Engineer: The target is the sulfate transporter / antisigma-factor antagonist STAS from Candidatus Nitrosacidococcus.

Target sequence: MSYKIETTSTKNFKIIGVLTFDTVINAGEEGIDLFEFVNDIRVDLQEVTHIDSAGLVLLISWMRYARLRNKSLQFLNVSEKILALAKVSDLDQIIPFS

Starting nanobody, numbered sequentially: QVQLQESGGGLVQPGGSLRLSCAASGRTSGIRSMSWFRQAPGKEREFVATANWNTGSTFYADSVQGRFTVSRDNAKNTVYLQMNSLKPEDTAVYYCAIKIRIGADDYSYYWGQGTQVTVSS

Computed backbone of the complex, before any changes:
């Protein structure tokens, strides 16, 4: 697998590597399992090296999960590439990048 | 359909260490994560730590971060909790919990009976 999720000392969930069609099912399920016990979820995207539209759908699915469970979720360190992909995919209004 | 057996609890002085074990048996295919919870007298059960079964990724409650380590042995369907630098506030019954996939988007949770940890001088 070409991704990793690390929990940092600040309780951020850092995503490292690839969020694409080939990785999003496994990454998504791992994230949900880790997020279960956290009320304020912080997902750091600084070390995401590759992302496609399936990766964006994953991010939306994590936001939806958080909302349904009455949790907050933030995406941190969102790259210009991710923002551009979100815009051309008409997802920039759905994903609240901060 | 899944049985969880905790062990390793006991009485220990402040600053001491204990290692808890939780072994799963029965229908154990599809394990997603194994977790530790604790309940002190008069308090609600609280989350302690979790381990993702396939990747080994972990997450800890703030109160135990840096002192407790969760690990797993996939071959034995067993999760461990190494508890170091124990404090009186850690006194509780510790419960093991397991999350198992039973369908495409369907999961079941199973709980052990608990093991007592007492930290007292």
């Amino acid at each position: 697998m070409s991704y990793k999720i690390e929990t940092t000392s600040t309780k951020n969930f850092k995503i490292i590597g690839v969020l694409t069609f080939d990785t999003v099912i496994n990454a998504g399920e791992e994230g949900i399992d880790l997020f279960e016990f956290v009320n304020d979820i912080r997902v750091d995207l600084q070390e995401v090296t590759h992302i496609d539209s399936a990766g964006l759908v994953l991010l939306i699915s994590w936001m939806r999960y958080a909302r349904l469970r009455n949790k907050s979720l933030q995406f941190l360190n969102v790259s210009e590439k991710i923002l551009a992909l979100a815009k051309v995919s008409d997802l920039d209004q759905i994903i609240p990048f901060s | 359909q899944v049985q969880l057996q905790e062990s390793g609890g006991g009485l220990v002085q402040p600053g001491g260490s204990l290692r808890l074990s939780c072994a799963a048996s029965g229908r154990t295919s599809g394990i997603r994560s194994m977790s530790w919870f604790r309940q002190a007298p008069g308090k609600e059960r609280e989350f302690v730590a979790t381990a993702n079964w396939n990747t080994g990724s972990t997450f800890y409650a703030d109160s135990v971060q840096g002192r407790f380590t969760v690990s797993r042995d996939n071959a034995k369907n067993t999760v461990y909790l190494q508890m170091n630098s124990l404090k009186p506030e850690d006194t509780a019954v510790y419960y093991c919990a397991i999350k198992i996939r039973i369908g495409a988007d369907d999961y079941s949770y199973y709980w052990g009976q608990g093991t007592q940890v007492t930290v007292s001088s």

Analyst: All structures and binding outcomes here are computed predictions, and none has been measured.

Engineer: The first candidate is S33->Y in the binder's CDR1, where serine makes no steady target contact. What happens?

Analyst: It is more likely to bind, by the model, and becomes the baseline. Tyrosine lies against target D33, E36 and F37 and hydrogen-bonds to E36, probably filling unused space. Binder Y107 also gains a hydrogen bond to target E29, though binder D62 loses its salt bridge to K11.

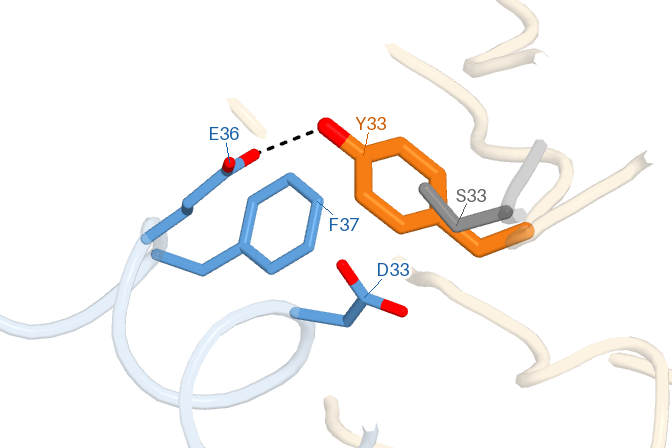
Binder S33->Y beside target D33, E36 and F37, with the old side chain gray, the new one orange and target residues blue. Dashes in these pictures mark polar contacts in a single prediction; some don't hold up in repeat predictions, and the text doesn't count them.

Engineer: Next door, binder R32 rests against target E29 and D33 and forms salt bridges with both. What about R32->I?

Analyst: The model makes it far less likely to bind and cannot place it reliably. Isoleucine has no charge to pair with those carboxylates, which may explain it.

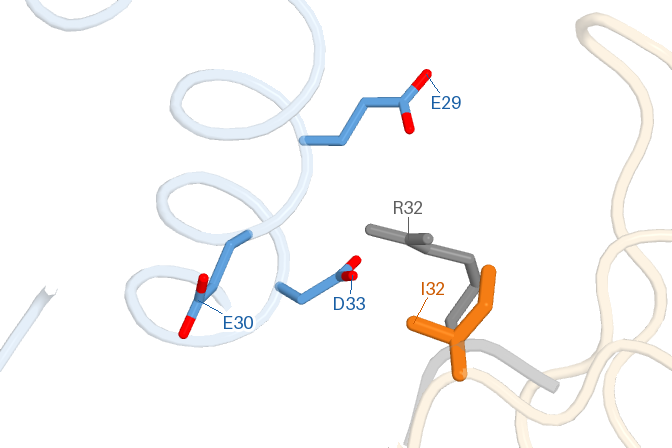
Binder R32->I near target E29, E30 and D33.

Engineer: And R32->K, against the same two acids?

Analyst: Less likely to bind, by the model. Lysine keeps both salt bridges but no longer packs against E29, and binder Y107 loses its bond there. Charge seems to do only part of the job, with arginine's broad guanidinium group fitting better.

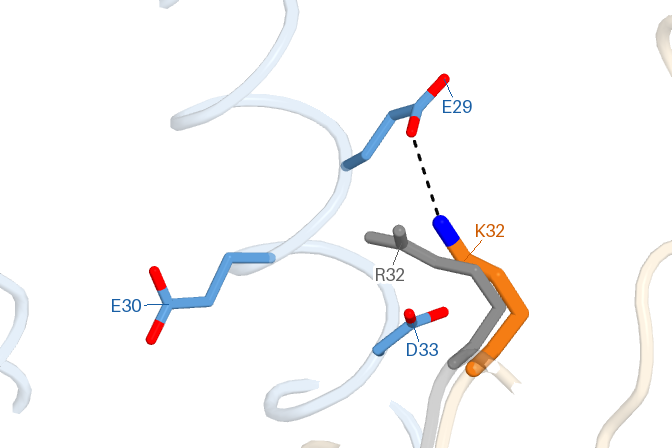
Binder R32->K near target E29, E30 and D33.

Engineer: Binder S35, in CDR1, touches target F37. How does S35->T fare?

Analyst: Its predicted chance of binding falls sharply, and no trustworthy pose emerges. Threonine adds just a methyl group, so space there may be very tight.

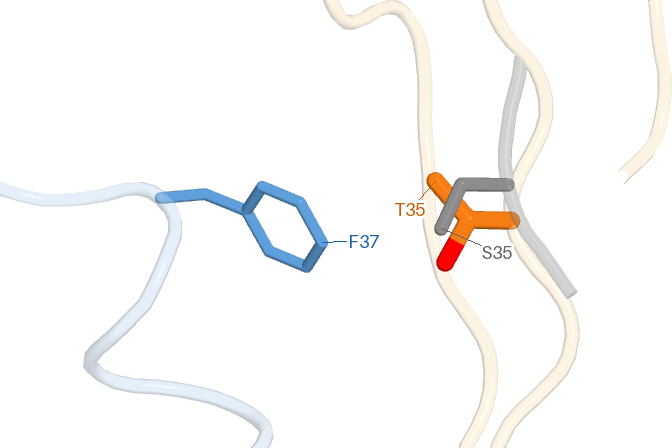
Binder S35->T beside target F37.

Engineer: In CDR3, binder Y107 hydrogen-bonds to target E29. What does Y107->D do?

Analyst: That candidate is much less likely to bind, by the model. Aspartate finds no lasting contact, and its negative charge is probably unwelcome near this acidic helix.

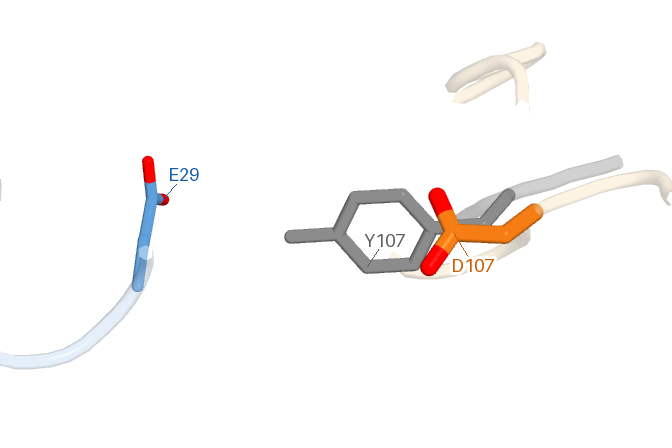
Binder Y107->D near target E29.

Engineer: Binder F59, in CDR2, lies against target T7, T10, F13, F37 and V38. Suppose we take F59->K?

Analyst: By the model, binding becomes far less likely, with no dependable pose. A charged amine presumably sits badly in that largely hydrophobic patch.

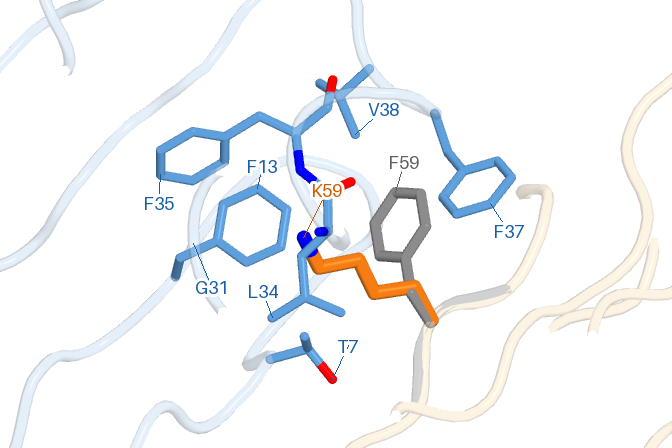
Binder F59->K overlaid on the baseline's pose, near target T7, F13, L34, F37 and V38.

Engineer: What about S35->W + Y109->K? Binder S35 touches target F37, and Y109 in CDR3 hydrogen-bonds to target E36.

Analyst: The pair is much less likely to bind, and the model settles on no convincing arrangement. Crowding by tryptophan would fit the threonine result, but the lysine could also contribute.

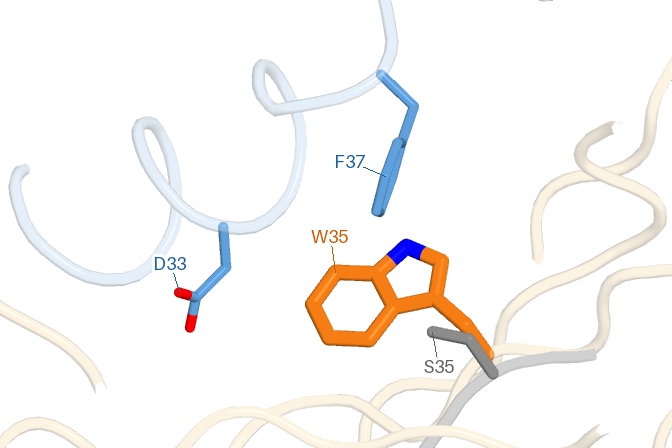
Binder S35->W near target D33 and F37.

Engineer: And T50->Q + Y109->H? Binder T50, in CDR2, contacts target F37, while Y109 has that bond to E36.

Analyst: Far less likely to bind, by the model, and the pose is uncertain. Glutamine might crowd target F37, or histidine might fall short of E36. Neither swap is tested alone.

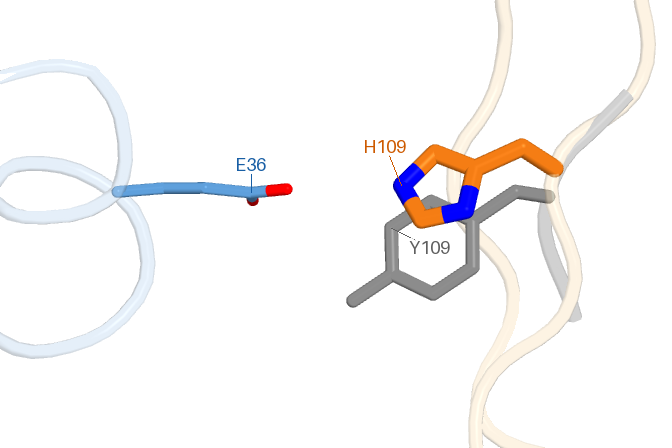
Binder Y109->H near target E36.

Engineer: Binder N52, in CDR2, leans on target E30. How does N52->M compare?

Analyst: The model rates it far more likely to bind, so it joins Y33 in the baseline. Methionine touches target E30, D33 and L34, and binder D62 regains its salt bridge to K11. The flexible, nonpolar chain probably suits the leucine and the acids' carbon stems.

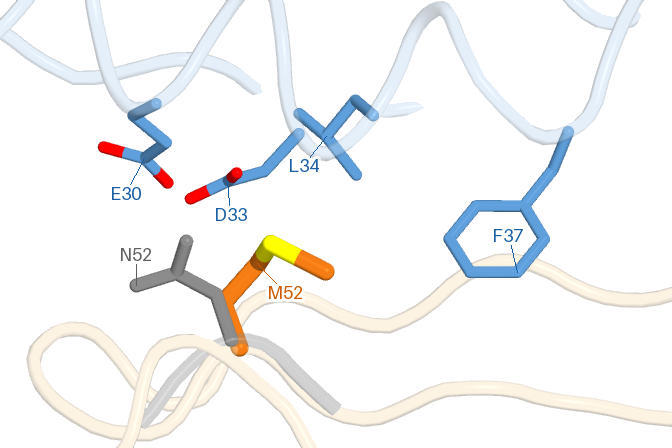
Binder N52->M among target E30, D33, L34 and F37.

Engineer: Consider Y33->F + T55->I. Binder Y33 packs against target D33, E36 and F37 and hydrogen-bonds to E36. T55, in CDR2, touches and hydrogen-bonds to target E30.

Analyst: Together they leave it much less likely to bind, by the model. Phenylalanine keeps the packing and isoleucine reaches target L34, but both hydrogen bonds vanish. So do those from binder S57 to target I5 and E30, and from binder T58 to T7. Either missing hydroxyl could be responsible.

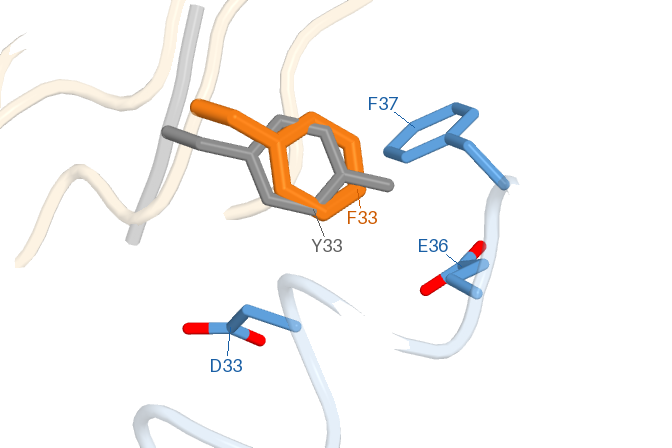
Binder Y33->F beside target D33, E36 and F37.

Engineer: Binder S29, in CDR1, has no steady target contact. What comes of S29->F?

Analyst: It is about as likely to bind, by the model, so the baseline stands. The ring finds no partner either, apparently lying too far from the target.

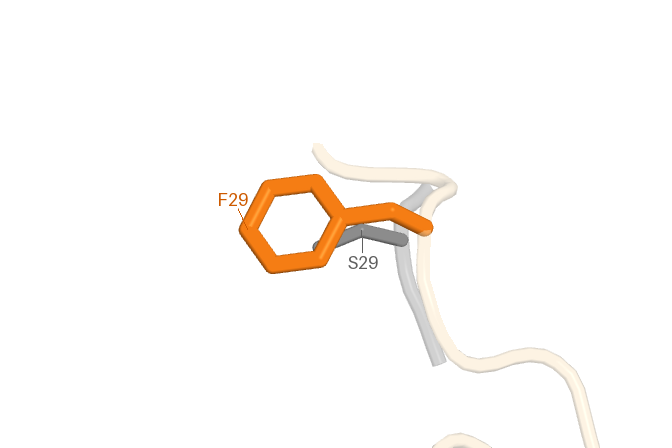
Binder S29->F, with no target residue close enough to draw.

Engineer: Binder N54, in CDR2, also lacks a regular partner. And N54->D?

Analyst: The predicted likelihood of binding hardly moves, and asparagine stays. Aspartate makes no stable contact, so its charge is probably clear of the target's acids.

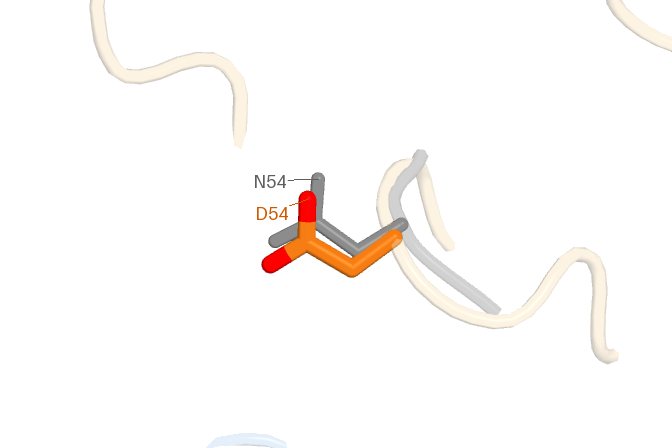
Binder N54->D, with no target residue within drawing range.

Engineer: Binder R101, in CDR3, forms a salt bridge with target E29. What about R101->P?

Analyst: About equally likely to bind, by the model, and it isn't kept. The bridge goes, as do binder R32's packing against E29 and Y107's hydrogen bond. Those contacts seem dispensable here, suggesting that Y107->D does more than remove a bond.

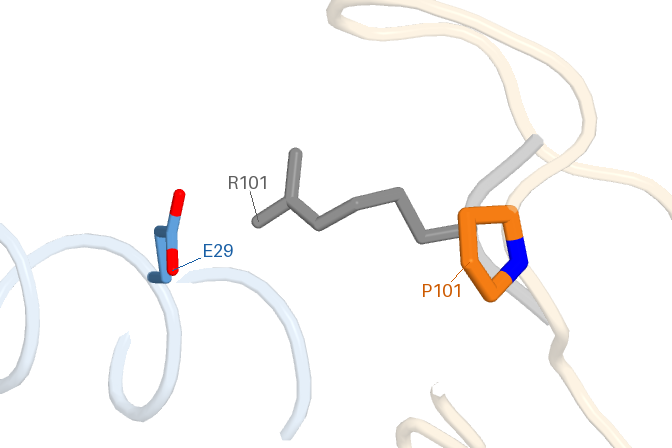
Binder R101->P near target E29.

Engineer: How about Y33->E + Y107->R? Binder Y33 covers target D33, E36 and F37, bonding to E36, and Y107 bonds to target E29.

Analyst: The model finds this much less likely to bind and gives no reliable pose. Glutamate facing two acids could be repelled, though the arginine's share is unknown.

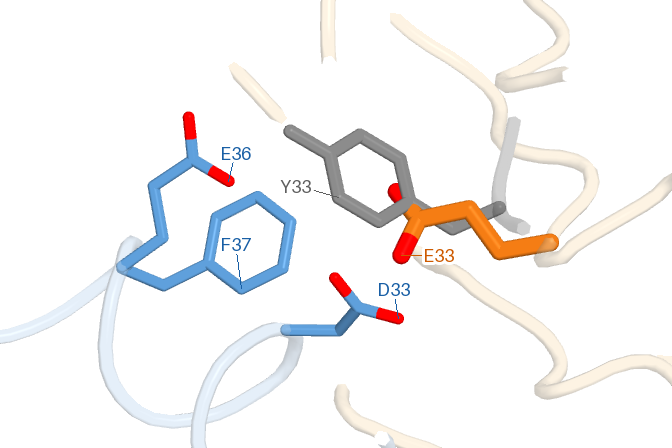
Binder Y33->E near target D33, E36 and F37.

Engineer: Take Y33->L + R101->N, replacing that same tyrosine and the arginine paired with target E29.

Analyst: Binding is far less likely, by the model. Leucine touches target D33 and F37 but misses E36, asparagine has no steady partner, and binder R32 loses its hold on E29. Since proline is tolerated at 101, I suspect the leucine, but the pair cannot settle it.

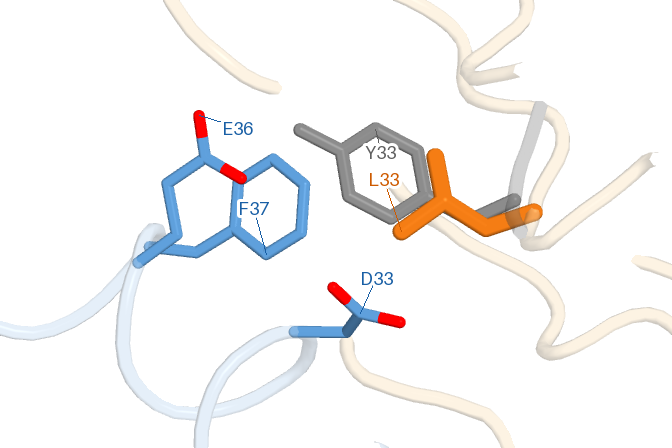
Binder Y33->L beside target D33, E36 and F37.

Engineer: In CDR2, what does S57->T + F59->L do? Binder S57 hydrogen-bonds to target E30 and the backbone of I5. F59 currently touches target T7, K11, F13, F37 and V38.

Analyst: This candidate is more likely to bind, by the model, and both swaps enter the baseline. Threonine keeps the E30 bond, gives up I5 and adds packing against L34. Leucine retains T7, F13 and F37. The pair may fit more snugly, but the contacts don't clearly explain the gain or show which swap supplies it.

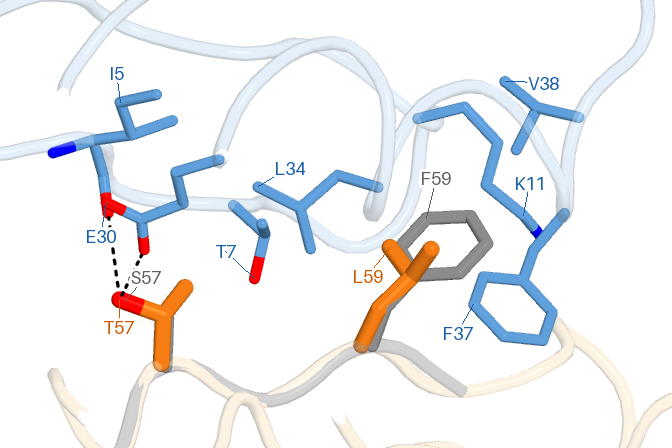
Binder S57->T + F59->L among target I5, T7, K11, E30, L34, F37 and V38.

Engineer: And Y33->P + Y109->W? Binder Y33 now packs against target D33 and F37, and both tyrosines hydrogen-bond to target E36.

Analyst: By the model, it is much less likely to bind. Tryptophan keeps an E36 bond and packs against E36 and F37, but proline touches only D33. Binder S35, T50 and L59 all lose target F37, so either swap may disturb the fit around that ring.

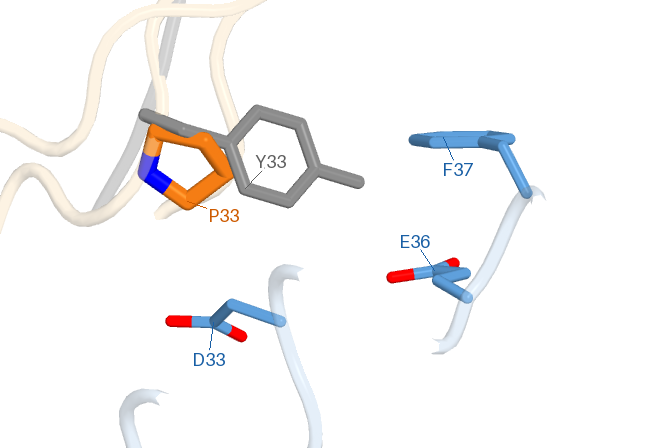
Binder Y33->P near target D33, E36 and F37.

Engineer: Which design comes out best overall?

Analyst: The one with S33->Y + N52->M + S57->T + F59->L. It has a confidently predicted interface and is far more likely to bind than the start, by the model.

Final sequence: QVQLQESGGGLVQPGGSLRLSCAASGRTSGIRYMSWFRQAPGKEREFVATAMWNTGTTLYADSVQGRFTVSRDNAKNTVYLQMNSLKPEDTAVYYCAIKIRIGADDYSYYWGQGTQVTVSS

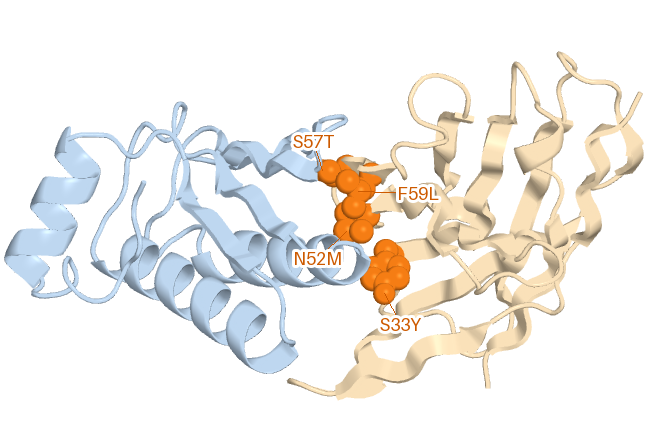
The final complex, with the target pale blue, the binder pale orange and side chains changed from the start as orange spheres.

Engineer: So what does this target want from a binder?

Analyst: The predictions favor polar partners for its helical acids, E29, E30, D33 and E36, and close packing around its L34 and F37. On the binder, that means arginine at 32 and tyrosine at 33, whose ring and hydroxyl serve both needs. K99 pairs with target D33 and E36, while hydroxyls at 55, 57 and 109 bond to the acids and T58's backbone bonds to target T7.

For packing, they favor methionine at 52, a small serine at 35 and a hydrophobic residue at 59, best as leucine alongside T57. Binder T50 and the framework's F37 and F47 also surround target F37, though only T50 is varied, and only in a pair.

The swaps at binder 29 and 54, and proline at 101, make little predicted difference. The predictions argue against shortening or neutralizing R32, enlarging S35, and putting lysine at 59 or aspartate at 107. Replacing Y33 also looks risky, although every such candidate carries a second swap.